# Mutating a nanobody against an Ignavibacteriales sorting-domain protein

The target is a secretion system C-terminal sorting domain-containing protein from Ignavibacteriales, or possibly one domain of it. The site spans several strands and an adjoining loop.

Target sequence: MYAVLDQENAITEIHEDNNKGYNILGVSPVLGLEDAANILPEDYALYQSYPNPFNPSTTIKYSIPNSDIVNIKVFDILGREVAVLLNEYKPAGTYNIEFNASRFASGVYFYQLHSGNFVETKKMVLLK

Starting nanobody (VHH): EVQLVESGGGLVQAGGSLRLSCVASGITIEGKVFAWYRQPPGNERDWVATIFYDDTWYADSVKGRFTVSRDNAKNTLYLQMNSLEPEDTATYYCWDQKYQIWGQGTLVTVSS

Predicted complex (target, then binder):
């Protein structure tokens, strides 16, 4: 067994949510270790989805430095909202969320993160 | 307090050209999704074009004739309309996706 372990997941129960989010995990069995593996994000970030182009699923990674409501929406090139992937409270952290576009036509889509005053948009290409 | 102000509309003969402008305030256009729509007299608004960074998309009815662009330093979007036809007669609106705000519109009339 590796010392940090790991599977206790102890330090991040507040930071690890059921939507497949990831926080950097690090718990020393000896208390008090200032652990770089517990690095919370300093800034908001919305990352390019991967894979891109995709078929039919892609993963959207994002970071929030403050616990707050996180909204992630998908729009088409006409600007119409075609999906809401997330609209819920999340602790500060870095997360992944999957977009499954099985029911959508091939084309360009925008995905947008709202949390607090932060808003950012990126594009992704569905190629069936 | 986001405002979009279109200008550049007018009367033009078929085959002519016009360049529309949309000046944005309260929002920086760089990195945002913007679109042009048009509303023919007595009809619904129809999508014309969308721009995001250097990527552009066009309705089939205007492909090859219309070009959308932007000048980030002037915080302004443009619609260059060439080979105009009477069917292009409409009030043209710019639209921002982030706040879903419309401009006042600028009227384009294409006479035969």
């Amino acid at each position: 067994m590796y010392a940090v372990l790991d599977q206790e997941n102890a330090i991040t129960e507040i930071h690890e949510d059921n939507n497949k989010g990831y926080n950097i995990l690090g718990v020393s069995p000896v208390l008090g270790l200032e652990d770089a593996a517990n690095i919370l994000p300093e800034d908001y970030a919305l990352y390019q989805s991967y894979p891109n182009p995709f078929n039919p699923s892609t993963t959207i990674k994002y970071s929030i430095p403050n616990s707050d409501i996180v909204n992630i929406k998908v729009f088409d090139i006409l600007g119409r909202e075609v999906a809401v992937l997330l609209n819920e409270y999340k602790p500060a952290g870095t997360y992944n969320i999957e977009f499954n576009a099985s029911r959508f036509a091939s084309g360009v889509y925008f995905y947008q993160l709202h949390s607090g005053n932060f808003v950012e948009t990126k594009k992704m290409v569905l190629l069936k | 307090e986001v405002q979009l102000v279109e200008s550049g509309g007018g009367l033009v003969q078929a085959g002519g050209s016009l360049r529309l402008s949309c000046v944005a305030s309260g929002i920086t256009i760089e990195g945002k999704v913007f679109a042009w729509y048009r509303q023919p007299p007595g009809n619904e608004r129809d999508w014309v074009a969308t721009i995001f960074y250097d990527d552009t998309w066009y309705a089939d009815s205007v492909k090859g004739r219309f070009t959308v662009s932007r000048d980030n330093a002037k915080n302004t979007l443009y619609l260059q309309m060439n080979s105009l036809e009477p069917e292009d007669t409409a009030t043209y609106y710019c639209w921002d996706q982030k706040y879903q705000i419309w401009g006042q519109g600028t009227l384009v009339t294409v006479s035969s």

Every verdict on binding here rests on a calculation rather than a measurement, as does every structure. Numbering runs sequentially along each chain, without an antibody scheme.

The target's strands contribute F75, V108, F110, Q112, V119, T121, K122 and K123, and its loop contributes I77, L78 and G79. Binder V33, T50, F52 and W57 gather around target F110, while binder Y37, W47 and W95 meet the loop. Each mutant is compared with the parent sequence, the best design so far, and all mutations are in the binder.

## F52Q

Q: How does glutamine fare at this CDR2 position?

A: F52Q is predicted to be highly deleterious and is dropped. Binder F52 lies against target F110, T121, K122 and K123, whereas the mutant cannot be placed reliably. A neutral amide probably gives up the ring's packing without compensation.

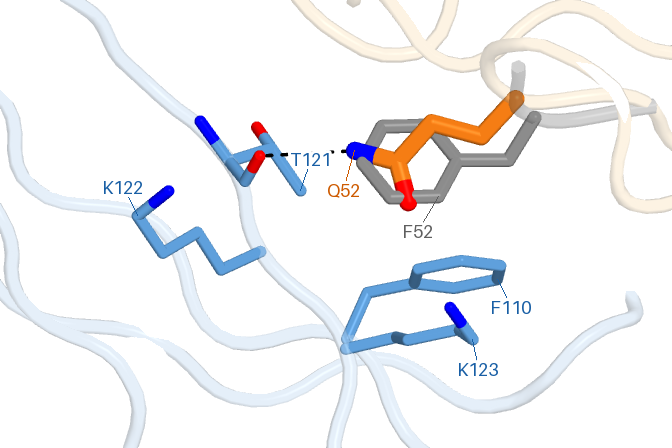
F52Q, with the old side chain gray, the new one orange, and target F110, T121, K122 and K123 blue. In every panel, a dashed line is a polar contact in that particular model; the text counts only contacts that most of the models share.

## E30D

Q: What does shortening this CDR1 acid do?

A: E30D is predicted to be neutral, so the parent sequence stays. Neither side chain makes lasting contact with the target.

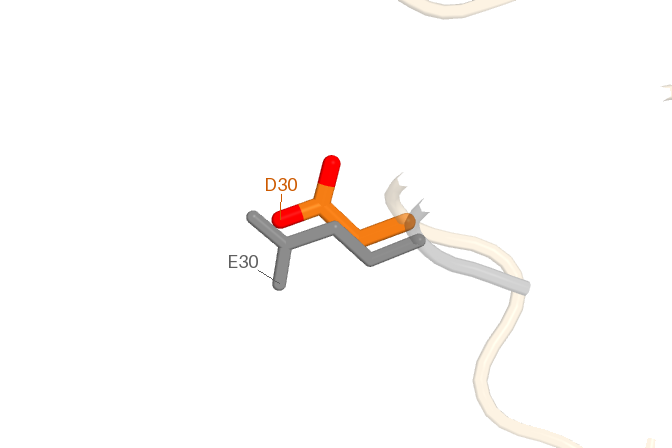
E30D, with no target residue near enough to draw.

## D54E

Q: What about lengthening an acid in CDR2?

A: D54E is predicted to be tolerated, without a gain, and is not kept. Neither acid engages the target consistently in this background.

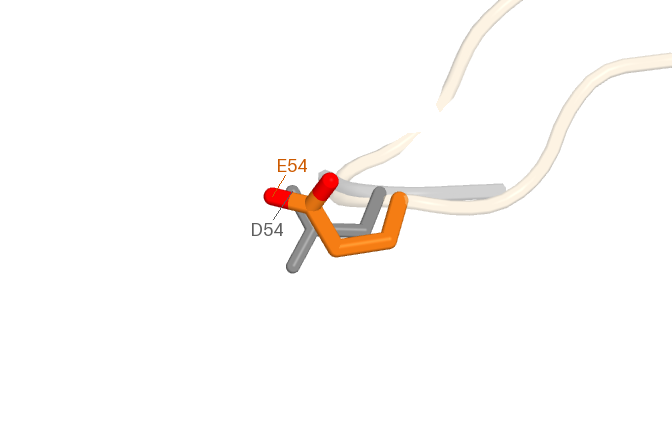
D54E, with no target residue within drawing range.

## Q97Y

Q: How does tyrosine compare with glutamine in CDR3?

A: The Q97Y mutant is expected to be a much weaker binder and is discarded. Binder Q97 rests on target F75 and hydrogen-bonds to target Q112, but tyrosine yields no dependable binding mode. Its ring may be too bulky to reproduce the amide's bond.

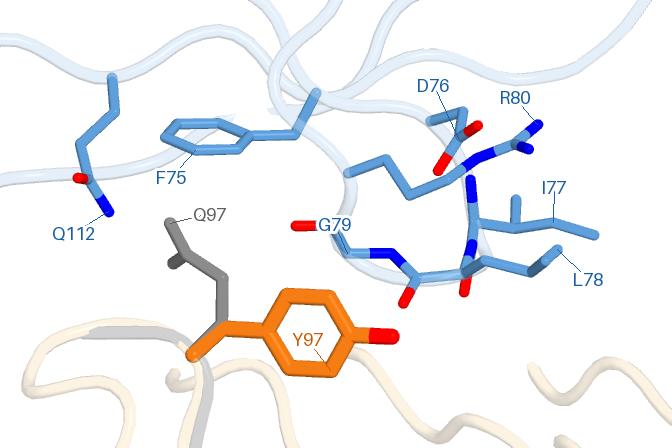
Q97Y overlaid on the earlier pose, with target F75, residues D76 to R80, and Q112.

## V33Y/T50Q/F52Y

Q: What follows from enlarging three side chains across CDR1 and CDR2?

A: V33Y/T50Q/F52Y is computed to be very unfavorable and is rejected. All three original residues touch target F110, and binder T50 also hydrogen-bonds to the backbone of target I77. The mutant has no convincing placement. Crowding is plausible, but no single mutation can be blamed.

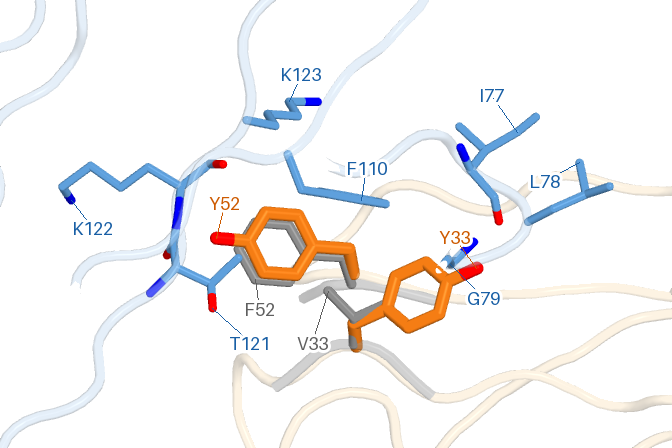
F52Y and V33Y overlaid on the earlier pose, with target I77 to G79, F110, and T121 to K123.

## V33L/D55L/Q97L

Q: How does a new leucine in each CDR perform?

A: V33L/D55L/Q97L is predicted to be severely damaging, and the parent sequence stands. Originally, binder V33 meets target F110, binder D55 forms a salt bridge with target K123, and binder Q97 contacts target F75 and Q112. No reliable complex emerges for the mutant, so lost polar bonds and altered shape both remain possible causes.

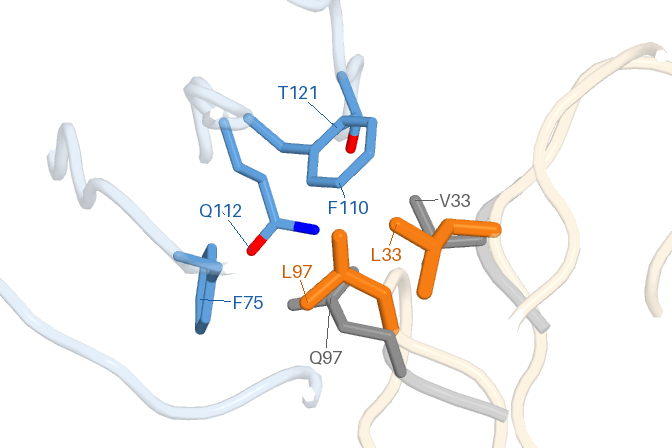
Q97L and V33L, with target F75, F110, Q112 and T121.

## F52D

Q: What happens when an acid replaces the CDR2 phenylalanine?

A: F52D is predicted to be beneficial and enters the parent sequence. Binder D52 gives up target T121 and K122 but still touches F110 and K123, forming a salt bridge with the latter. That lysine also gains packing from binder Y53 and a salt bridge from binder D54. Binder Q97 leaves target F75 and hydrogen-bonds to target T121. Charge pairing may supply the compensation that glutamine at position 52 lacks.

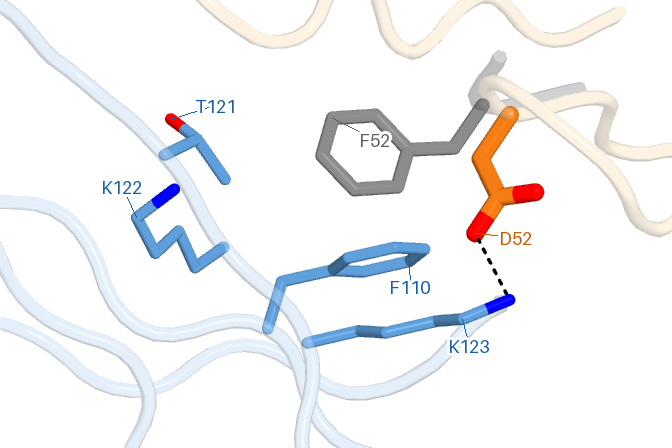
F52D, with target F110, T121, K122 and K123.

## V33A

Q: What is the effect of trimming this CDR1 valine?

A: V33A is computed to be strongly unfavorable, so valine stays. It touches target F110, while the alanine mutant has no trustworthy pose. A lone methyl probably falls short of the ring.

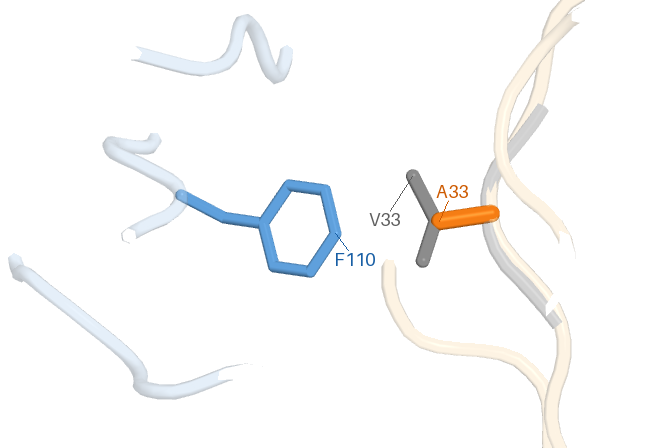
V33A overlaid on the earlier pose, with target F110.

## D54F

Q: How does an aromatic ring fare in place of this CDR2 acid?

A: D54F is predicted to be highly deleterious and is dropped. Binder D54 now pairs with target K123, whereas phenylalanine finds no stable partner. Binder D52 also loses target F110, and binder Y53 loses target K123, suggesting that the salt bridge helps position the loop in this background.

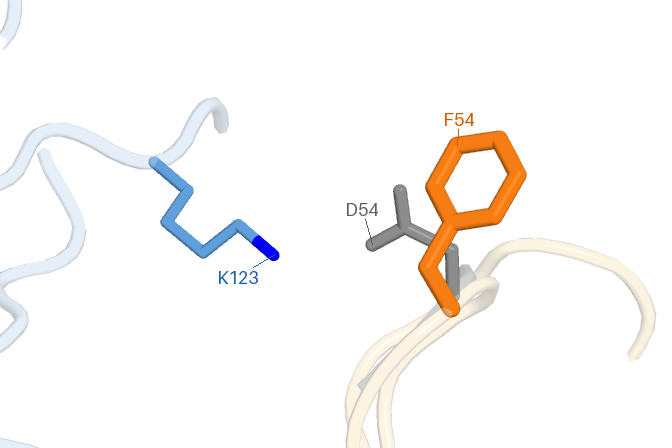
D54F, with target K123.

## V33L

Q: And if the CDR1 valine grows instead?

A: A far weaker binder is expected from V33L, which is rejected. Valine's contact with target F110 gives way to an uncertain placement. Together with alanine, this suggests a space closely fitted to valine.

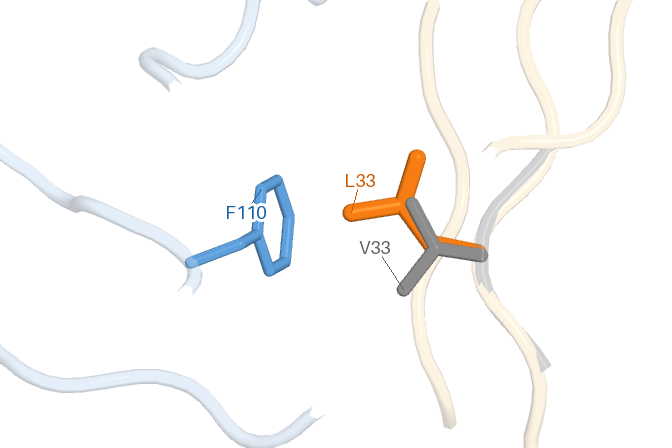
V33L overlaid on the earlier pose, with target F110.

## K98Q

Q: What does removing this CDR3 charge do?

A: K98Q is predicted to be advantageous and is carried forward. Binder K98 hydrogen-bonds to the backbone of target V119 and, through its own backbone, to target Q112. Glutamine retains only the packing against V119, while binder Q97 shifts its packing from target T121 to F75. With hydrogen bonds lost, the contacts do not readily explain the gain.

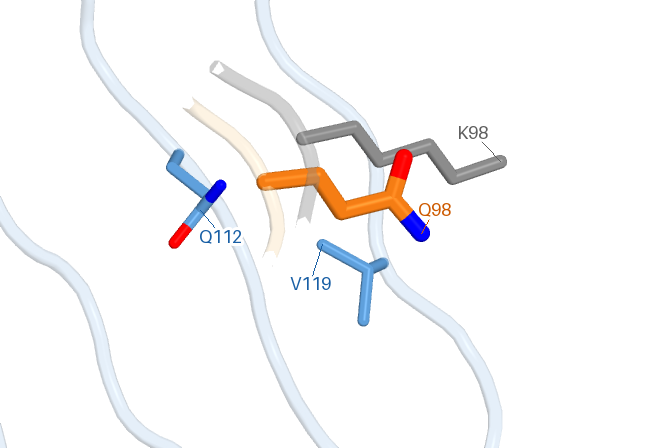
K98Q, with target Q112 and V119.

## T50I

Q: How does isoleucine compare with this CDR2 threonine?

A: T50I is predicted to be very damaging and is discarded. Threonine touches target F110 and hydrogen-bonds to the backbone of target I77. The mutant docks differently, with isoleucine against target V125 and L127, so the hydroxyl likely helps fix the binder's orientation.

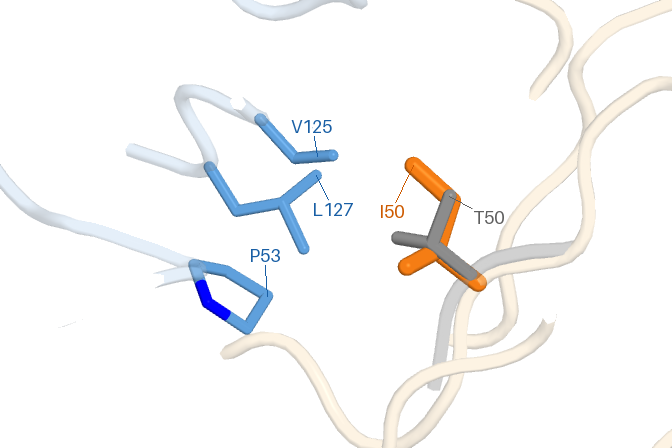
T50I, with the old binder overlaid on the new pose beside target P53, V125 and L127.

## Y53W

Q: What comes of a larger aromatic in CDR2?

A: Y53W is computed to be favorable and joins the parent sequence. Both residues lie against target K122 and K123. Tryptophan loses a hydrogen bond to the K123 backbone but reaches target F110, and the broader packing may outweigh that loss.

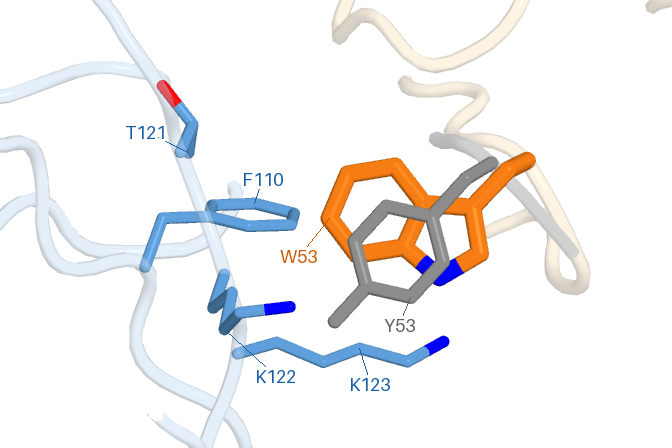
Y53W, with target F110, T121, K122 and K123.

## D52F/D54E/Q100S

Q: What if phenylalanine returns alongside other mutations in CDR2 and CDR3?

A: The D52F/D54E/Q100S mutant is expected to be a stronger binder and becomes the parent sequence. Binder position 52 trades its salt bridge for added packing against target T121 and K122. Positions 54 and 100 lose marginal contacts with target K123 and F75, respectively. Binder Q97 regains its hydrogen bond to target Q112, while binder W53 loses its packing on target F110, K122 and K123. The gain cannot be assigned to any one mutation.

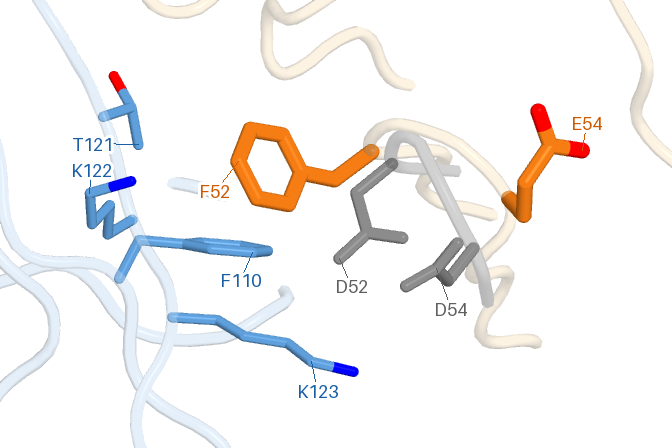
D52F and D54E, with target F110, T121, K122 and K123.

## E54D/Q97L/Q98R

Q: How does a shorter CDR2 acid combine with replacing two CDR3 glutamines?

A: E54D/Q97L/Q98R is predicted to be strongly deleterious and is not kept. Binder position 54 stays disengaged, and position 98 still touches target V119. Binder L97 meets target F75 and G79 but cannot hydrogen-bond to Q112 as glutamine does. That loss or the restored positive charge could contribute, though neither is isolated.

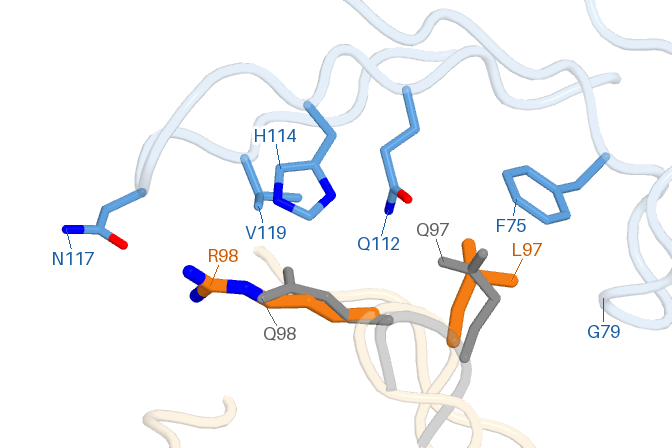
Q97L and Q98R, with target F75, G79, Q112, H114, N117 and V119.

## F52L

Q: How does an aliphatic side chain fare in place of the CDR2 phenylalanine?

A: F52L is computed to be highly unfavorable, so phenylalanine stays. Leucine keeps target F110, T121 and K122 but loses K123, against which binder D55 now packs. It seemingly offers that lysine neither phenylalanine's broad face nor aspartate's charge.

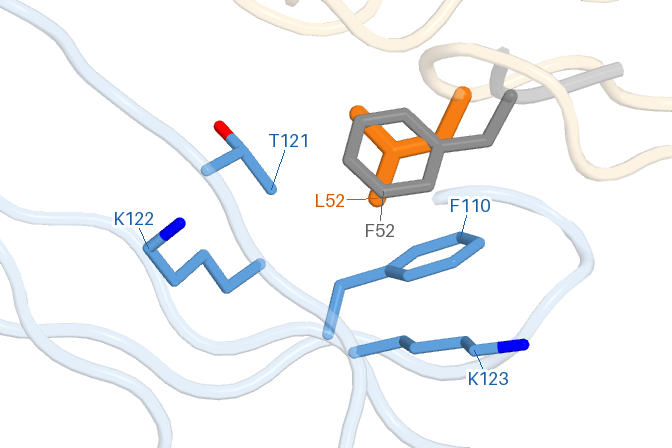
F52L, with target F110, T121, K122 and K123.

## The resulting design

The best design carries Y53W/D54E/K98Q/Q100S and is expected to be a much stronger binder than the start, with a confidently modelled interface.

Final sequence: EVQLVESGGGLVQAGGSLRLSCVASGITIEGKVFAWYRQPPGNERDWVATIFWEDTWYADSVKGRFTVSRDNAKNTLYLQMNSLEPEDTATYYCWDQQYSIWGQGTLVTVSS

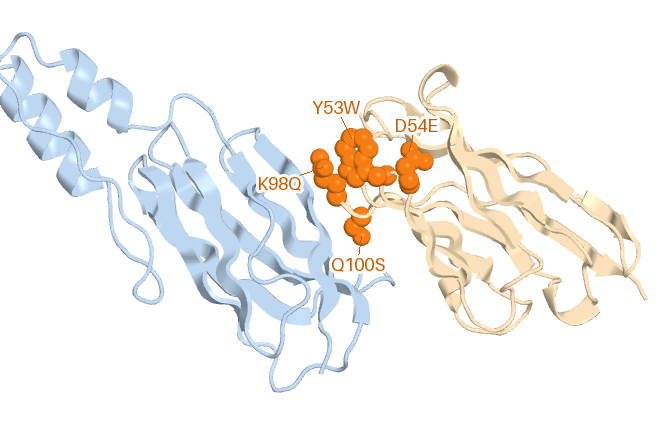
The final complex, with the target pale blue, the binder pale orange, and side chains that differ from the start as orange spheres.

## What this target wants

The predictions favor a close fit around target F110, built from binder V33, T50, F52 and W57. At the target loop, the best design retains hydrogen bonds from binder Y37 and T50 to the backbone, with packing from binder W47 and W95.

Binder position 52 does best with phenylalanine or aspartate, both of which reach target K123. An acid paired with that lysine is a recurring feature, supplied finally by binder D55. In CDR3, the predictions favor glutamine at 97, against target F75 and Q112, and at 98, against target V119. Tryptophan at binder position 53 helps alongside D52, but its role alongside F52 is unclear.

The predictions argue against resizing binder V33, replacing T50 with isoleucine, placing glutamine or leucine at 52, or putting tyrosine at 97. They also disfavor swapping the acid at 54 for phenylalanine while it pairs with target K123.